A binder for this site had to cover greasy valine, isoleucine and tyrosine side chains on a mostly β-strand surface while accommodating the carboxylates among them, which are costly to bury without a partner. The target was a DUF4325 domain-containing protein from Nitrosocosmicus, and the binder was a nanobody. All structures and binding effects described here were computed, not measured.

Target sequence: MIGMSVVYVEYMKDVFSSTLTMGPDTREELDKTLINVPYTEIILDFSGIKSMSFEFAKEYCSIKNKSNKTVNEVNLPLELMPIMDKASECNSL

Starting nanobody: QVQLQESGGGLVQAGDSLRLSCAASGRTFDTRAMGWFRQAPGKEREFVAGIIFTIDLTHYADFVKGRFTISRDNVKNTVYLQMNSLKPEDTAVYYCAAALNPKVIQAEEEYDYWGQGTQVTVSS

A model of the two together, with the target as the first chain:
């Protein structure tokens, strides 16, 4: 009994937009993307993201930390790495 | 708006190698992945190999592990399938496919554009 390996990719620009900010549906969409998917591993593609608010990054990291899924972030623009790193540190404190 | 043309198929002996090519033309800059599928007579079409361009990730069906390699030439908009150690069981029509927004690269229904196929026949 061997299950087939599944490669699953989700695109942040498609789920949200090129600008990642907090809105009325953001938490629900993050839950759908990071928790309520029928896959154990998620490749999350940040191609085309132009900006990200610190508040979005914090909520993203918080929900990612709650998830039991393996999340592999790819193509995060270099200019957004500091915001993501800071958000990750704040959530762990 | 993407046209795919396979080439490189043919008749070979068991143990031989073949290299399939798939040239993409048209509005190719929006495609995020390409894959190879095959269909043997009387069987359903099945995934062989795929490549996701945006993350440079390749994935293979279990039955081809170690024998086939998918690769891409970005300049020529061409994807290749190098098939080594061919077996009679590999006899099929091989199809190239391209996807705009693939989430599950192995799933046939994720692919938006298809080539007409190229026949590969492996004699014993």
């Amino acid at each position: 009994m061997i299950g087939m390996s599944v490669v699953y990719v989700e695109y942040m620009k498609d789920v949200f937009s090129s600008t990642l900010t907090m809105g009325p549906d953001t938490r629900e969409e993050l839950d759908k993307t990071l928790i309520n998917v029928p896959y154990t591993e998620i490749i999350l593609d940040f191609s085309g993201i132009k900006s990200m608010s610190f508040e979005f990054a914090k909520e993203y990291c918080s929900i990612k930390n709650k998830s039991n899924k393996t999340v592999n972030e790819v193509n995060l623009p270099l200019e957004l790495m500091p915001i993501m790193d800071k958000a990750s540190e704040c959530n762990s404190l | 708006q993407v046209q795919l043309q396979e080439s490189g198929g043919g008749l070979v002996q068991a143990g031989d190698s073949l290299r399939l090519s798939c040239a993409a033309s048209g509005r190719t800059f929006d495609t995020r992945a390409m894959g190879w599928f095959r269909q043997a007579p009387g069987k359903e079409r099945e995934f062989v190999a795929g490549i996701i361009f945006t993350i440079d990730l390749t994935h293979y069906a279990d039955f081809v592990k170690g024998r086939f390699t998918i690769s891409r030439d970005n300049v020529k908009n061409t994807v290749y399938l190098q098939m080594n150690s061919l077996k009679p069981e590999d006899t099929a029509v091989y199809y190239c496919a391209a996807a705009l927004n693939p989430k599950v690269i192995q799933a046939e229904e994720e692919y938006d554009y298809w080539g007409q196929g190229t026949q590969v026949t492996v004699s014993s």

Numbering runs sequentially along each chain, without an antibody scheme. Every replacement was made in the nanobody and compared with the incumbent, the best design up to that point.

## Round 1: L57V

Leu57 in CDR2 rested against target Val7. Shortening it to valine was predicted to be neutral, so the starting design stayed. Val57 only grazed target Val7 and Ile43, but the binder's His59 gained a hydrogen bond to target Ser5 and its Ile105 paired backbones with Val7, perhaps compensating.

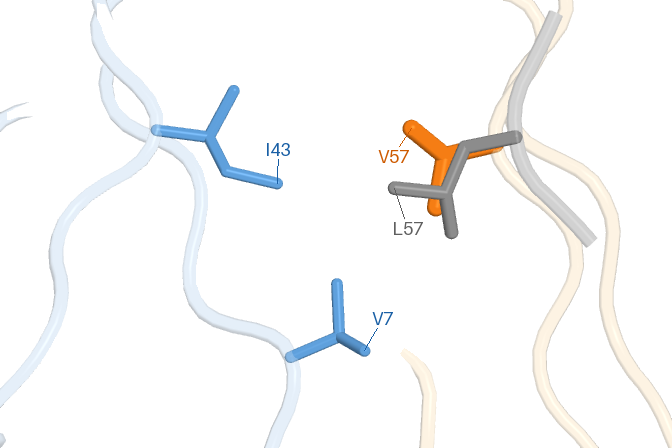
L57V beside target Val7 and Ile43, with the old side chain in gray, the new one in orange and target residues in blue. Dashes in these pictures mark polar contacts in a single prediction; the text goes by what most predictions agree on, which may be fewer bonds.

## Round 2: R32K/N101R/Q106H/A107E

Arg32 in CDR1 lay against target Tyr11 and formed a salt bridge with Asp14. In CDR3, Asn101 brushed those same residues, Gln106 touched target Val6 and hydrogen-bonded to the backbone of Ser5 and Val7, and Ala107 had no lasting contact.

Predicted affinity was essentially unchanged, and the set was dropped. Lys32 let go of the target while Arg101 took over Tyr11 and Asp14, so one cation may simply have stood in for another. His106 touched target Ile2 and Val6 without the glutamine's hydrogen bonds, and Glu107 found no partner.

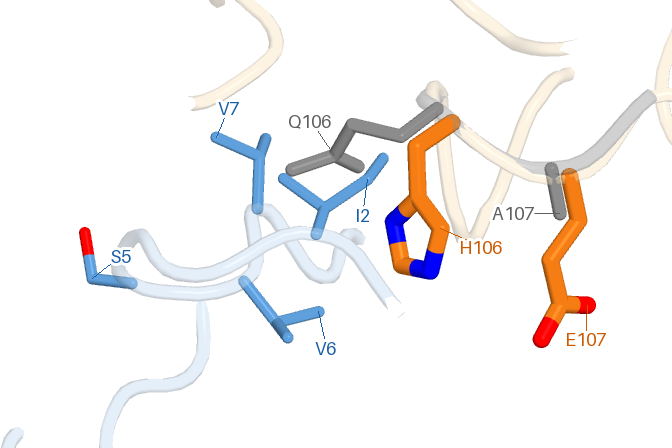
Q106H/A107E with target Ile2, Ser5, Val6 and Val7.

## Round 3: R32Y

Arg32, with its hold on target Tyr11 and Asp14, was next exchanged for tyrosine alone. The replacement was predicted to boost binding and was carried forward.

Tyr32 gave up the salt bridge but lay against target Val9, Tyr11 and Asp45, hydrogen-bonding to Asp45. A ring with a polar tip probably suited this patch because it could cover hydrophobic surface and satisfy a carboxylate at once. CDR2 also resettled: Thr54 traded its hydrogen bonds with target Asp45 and Asn75 for contact with Val74, and Ile52 met target Ile43.

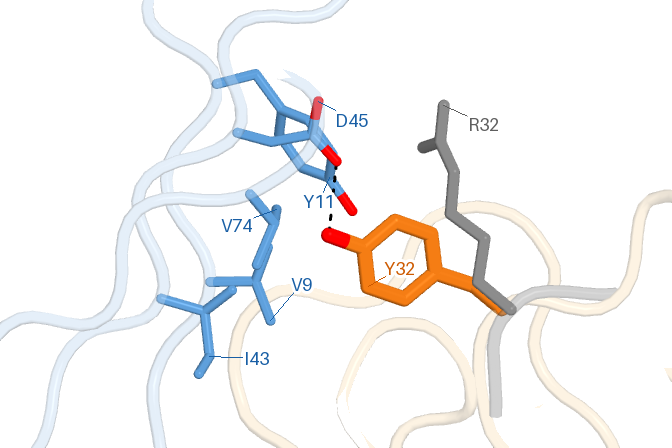
R32Y with target Val9, Tyr11, Ile43, Asp45 and Val74, the old binder overlaid on the new pose.

## Round 4: Y32P

Tyr32, spanning target Val9, Tyr11 and Asp45, became proline. The calculation disfavored this, and tyrosine stayed. Pro32 made no persistent contact, and CDR2 contacts with target Ile43, Asn72 and Val74 were lost as well. Proline presumably lacked the reach, and may also have constrained the loop.

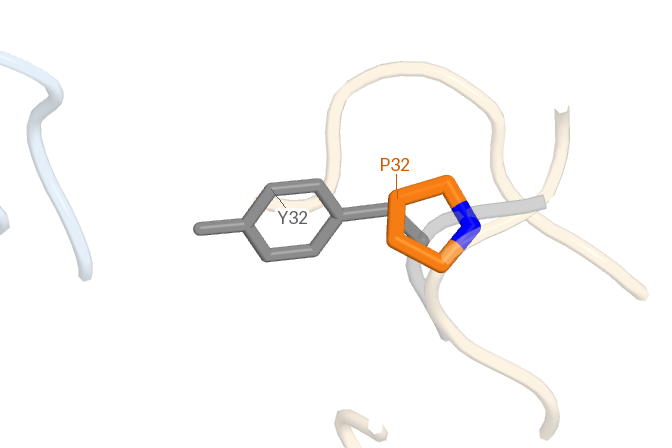
Y32P with the old binder overlaid on the new pose and no target residue near enough to draw.

## Round 5: Y32R/T54S/N101R/Q106H

In the incumbent, Tyr32 covered target Val9, Tyr11 and Asp45, Thr54 touched Val74, and Asn101 skimmed Tyr11. Gln106 contacted target Met4, Val6 and the Ser5 backbone. Replacing all four was predicted to be deleterious, and none was kept.

Arg101 bridged to target Asp14 and His106 retained Val6, but Arg32 hardly reached Tyr11, and Ser54 only brushed Asp45 and Asn75. Losing the ring was a plausible cause given round 3, although this combination could not isolate it.

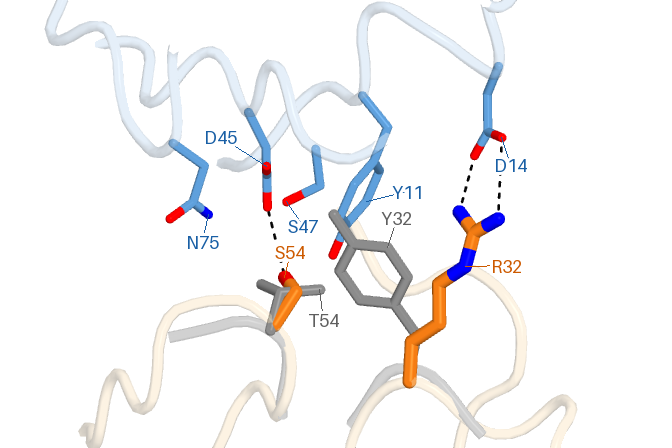
Y32R/T54S with target Tyr11, Asp14, Asp45, Ser47 and Asn75, the old binder overlaid on the new pose.

## Round 6: P102V

Pro102 in CDR3 made a backbone hydrogen bond to target Tyr11. With valine there, predicted affinity decreased, so proline remained. Val102 kept the same bond, leaving the loss unexplained by contacts. Proline's rigidity may have held the loop in its binding shape.

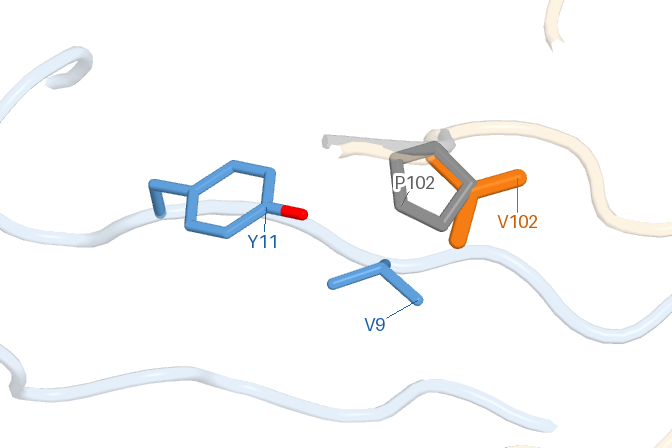
P102V near target Val9 and Tyr11.

## Round 7: N101K

Asn101 made only glancing contact with target Tyr11. Lysine in its place was predicted to be beneficial and joined the incumbent.

Lys101 lay along Tyr11 and formed a salt bridge with target Asp14. Its methylenes could cover the ring while its charge reached the acid, which likely restored what Arg32 had once supplied, now without sacrificing Tyr32.

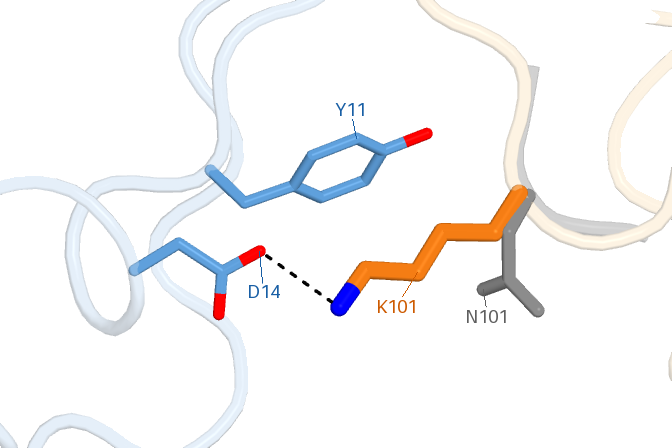
N101K with target Tyr11 and Asp14.

## Round 8: K103R

Lys103 in CDR3 touched and hydrogen-bonded to target Tyr8, paired backbones with Val9, and formed a salt bridge with Glu10. Arginine was predicted to be harmless but no better, so lysine stayed.

Arg103 lost the Tyr8 hydrogen bond, kept the other interactions, and added target Tyr11 and a bridge to Asp14. With Lys101 already serving that acid, another cation may have had little to offer.

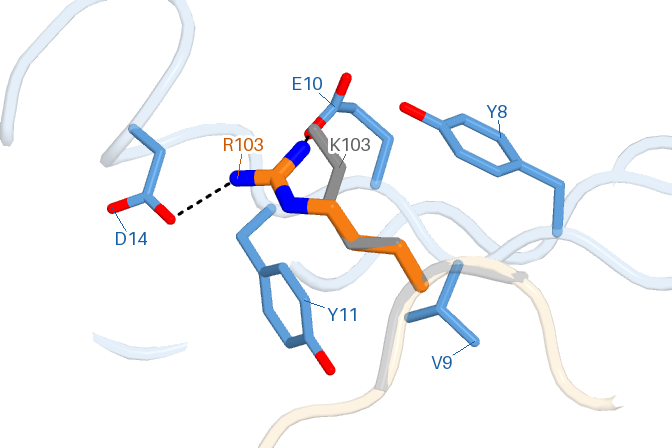
K103R with target Tyr8, Val9, Glu10, Tyr11 and Asp14.

## Round 9: Y32W

Tryptophan replaced Tyr32 over target Val9, Tyr11 and Asp45. The calculation had no real preference, and tyrosine was retained. Trp32 contacted Val9, Tyr11 and Ile43 and still hydrogen-bonded to Asp45, while the binder's Val104 lost target Tyr8 and Tyr39. Either aromatic donor seemed able to fill this role.

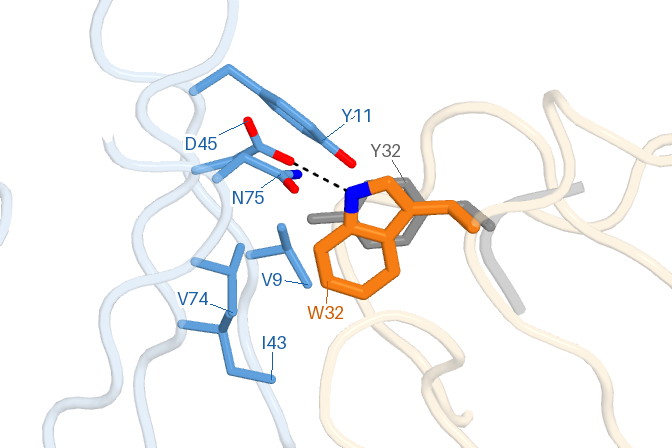
Y32W with target Val9, Tyr11, Ile43, Asp45, Val74 and Asn75.

## Round 10: K101R

Lys101, which engaged target Tyr11 and Asp14, became arginine. Predicted affinity held level, and the incumbent stood. Arg101 reproduced both interactions, suggesting that length and positive charge mattered more than the particular head group.

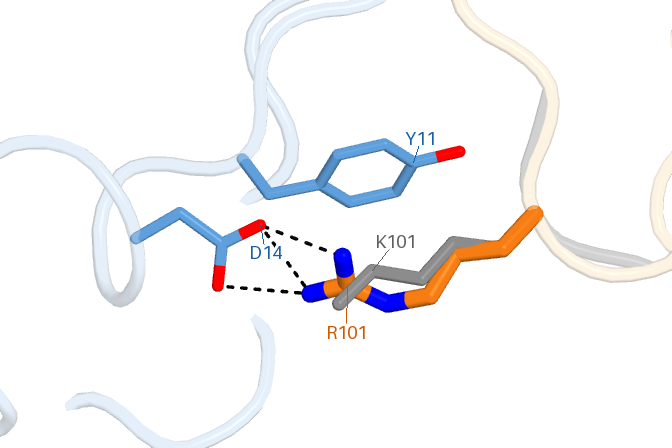
K101R beside target Tyr11 and Asp14.

## Round 11: T54N

Thr54 in CDR2 sat against target Val74. Asparagine was predicted to be neutral and was not adopted. Asn54 kept that contact and added a hydrogen bond to target Asn75, which may only have repaid the cost of shedding water.

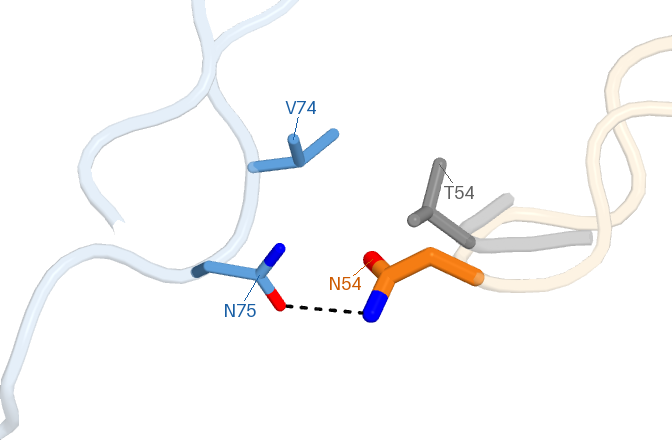
T54N with target Val74 and Asn75.

## Round 12: V104I

Val104 in CDR3 leaned on target Tyr8 and Tyr39. Isoleucine made no appreciable difference to predicted binding, so valine remained. Ile104 touched those rings, along with target Val6 and Val7, only lightly; the extra carbon apparently found no snug pocket.

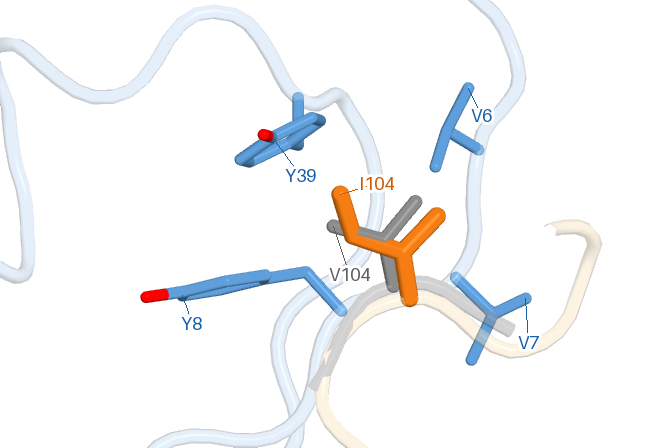
V104I with target Val6, Val7, Tyr8 and Tyr39.

## Round 13: V104E

The same valine, against target Tyr8 and Tyr39, was changed to glutamate. This too was predicted to be neutral and was set aside. Glu104 contacted both rings and hydrogen-bonded to Tyr39, while the binder's Ile105 lost its backbone bond to target Val7. Tolerance of both charge and hydrophobic bulk suggested a partly exposed position.

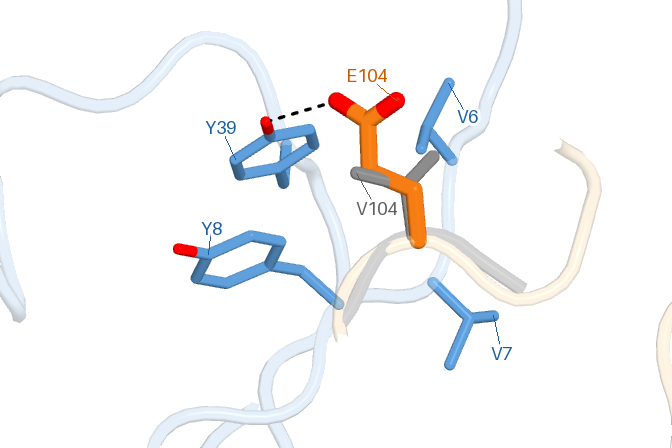
V104E with target Val6, Val7, Tyr8 and Tyr39.

## Round 14: T54V/I105L/Q106N/A107L

Thr54 touched target Val74, while Ile105 paired backbones with target Val7 and contacted Val7 and Val9. Gln106 lay against target Val6, and Ala107 had no stable partner. With all four replaced, predicted affinity increased, and this became the incumbent.

Val54 kept Val74, Leu105 kept Val7 but not Val9, Asn106 kept Val6, and Leu107 remained unengaged. The binder's His59 and Lys103 lost hydrogen bonds to target Ser5 and Tyr8, respectively, so the contacts did not explain the gain. A methyl might have suited Val74 better than threonine's hydroxyl, but no single replacement could be credited.

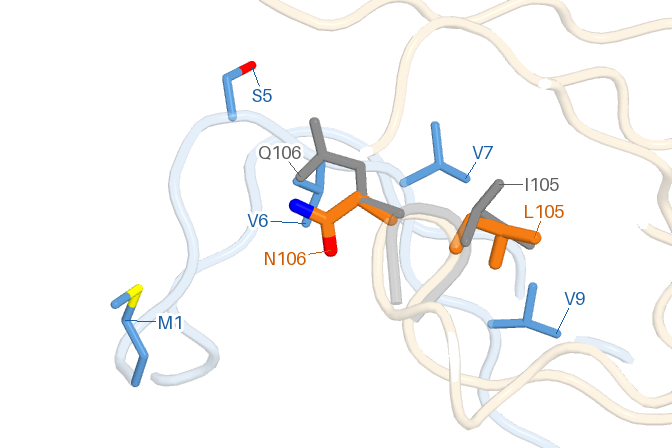
I105L/Q106N with target Met1, Ser5, Val6, Val7 and Val9.

## Round 15: D30E

Asp30 in CDR1 had no sustained contact with the target. Lengthening it to glutamate left predicted binding about the same, and aspartate stayed. Glu30 made no contact either, as expected for a position outside the interface.

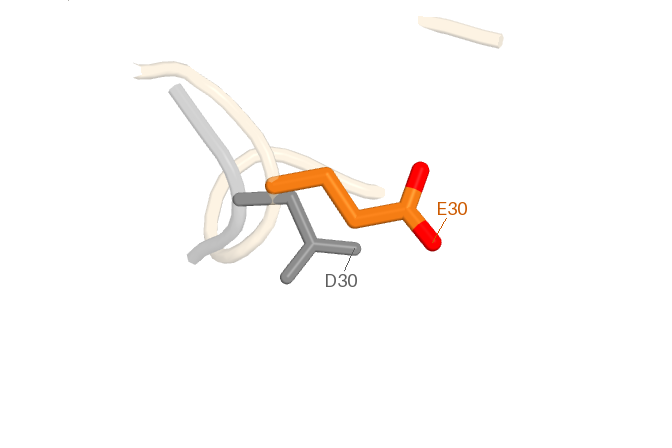
D30E, with no target residue close enough to be drawn.

## Round 16: I52G/I55L/L57M/N106T

In CDR2, Ile52 contacted target Val7 and Ile43, Ile55 covered Ile43, Asn72 and Val74, and Leu57 met Val7, Glu41 and Ile43. Asn106 in CDR3 touched target Val6. The combined replacements were predicted to diminish binding sharply and were discarded.

Gly52 and Leu55 lost hold of the target, Met57 retained only Ile43, and Thr106 just brushed Val6. The binder's Tyr32 also stopped packing against target Asp45. The CDR2 hydrophobic cluster appeared to have come apart, though the blame could not be divided among the replacements.

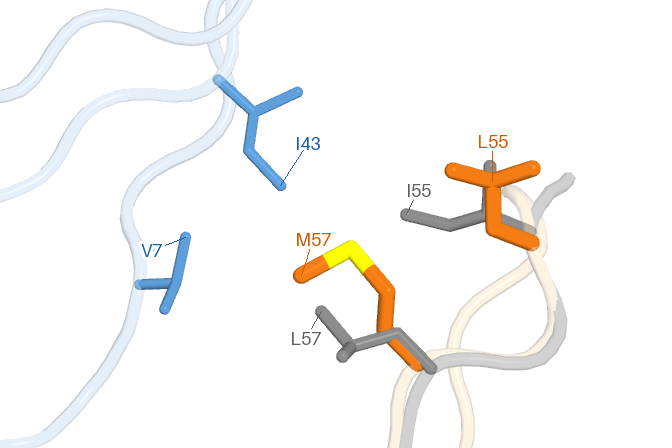
I55L/L57M with target Val7 and Ile43, the old binder overlaid on the new pose.

## The final design and the target's preferences

The best design came from round 14 and carried R32Y/T54V/N101K/I105L/Q106N/A107L. Its predicted binding was far better than that of the start, and its interface was modelled with confidence.

Final nanobody: QVQLQESGGGLVQAGDSLRLSCAASGRTFDTYAMGWFRQAPGKEREFVAGIIFVIDLTHYADFVKGRFTISRDNVKNTVYLQMNSLKPEDTAVYYCAAALKPKVLNLEEEYDYWGQGTQVTVSS

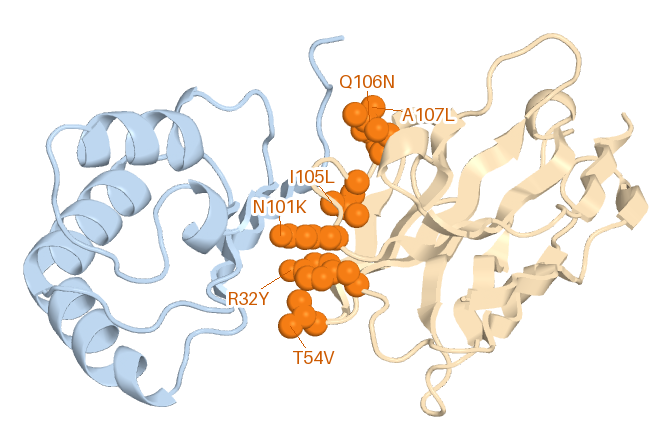
The whole final complex, with the target in pale blue, the binder in pale orange and side chains that differ from the start as orange spheres.

The predictions favored an aromatic hydrogen-bond donor, tyrosine or tryptophan, at binder position 32 to cover target Val9 and Tyr11 and satisfy Asp45. They favored lysine or arginine at 101 for target Tyr11 and Asp14, and accepted either at 103 for Glu10. Proline was preferred at 102, between those cations, and the backbones of 103 and 105 paired with target Val9 and Val7. In CDR2, the best model used the aliphatic Ile52, Val54, Ile55 and Leu57 to cover target Val7, Ile43 and Val74.

Binder positions 30 and 104 tolerated the replacements tried, and extra polar contacts from 54, 103 or 104 brought no predicted gain. The calculations argued against giving up the ring at 32, putting valine at 102, or removing the Ile52 side chain while reshaping its hydrophobic neighbors.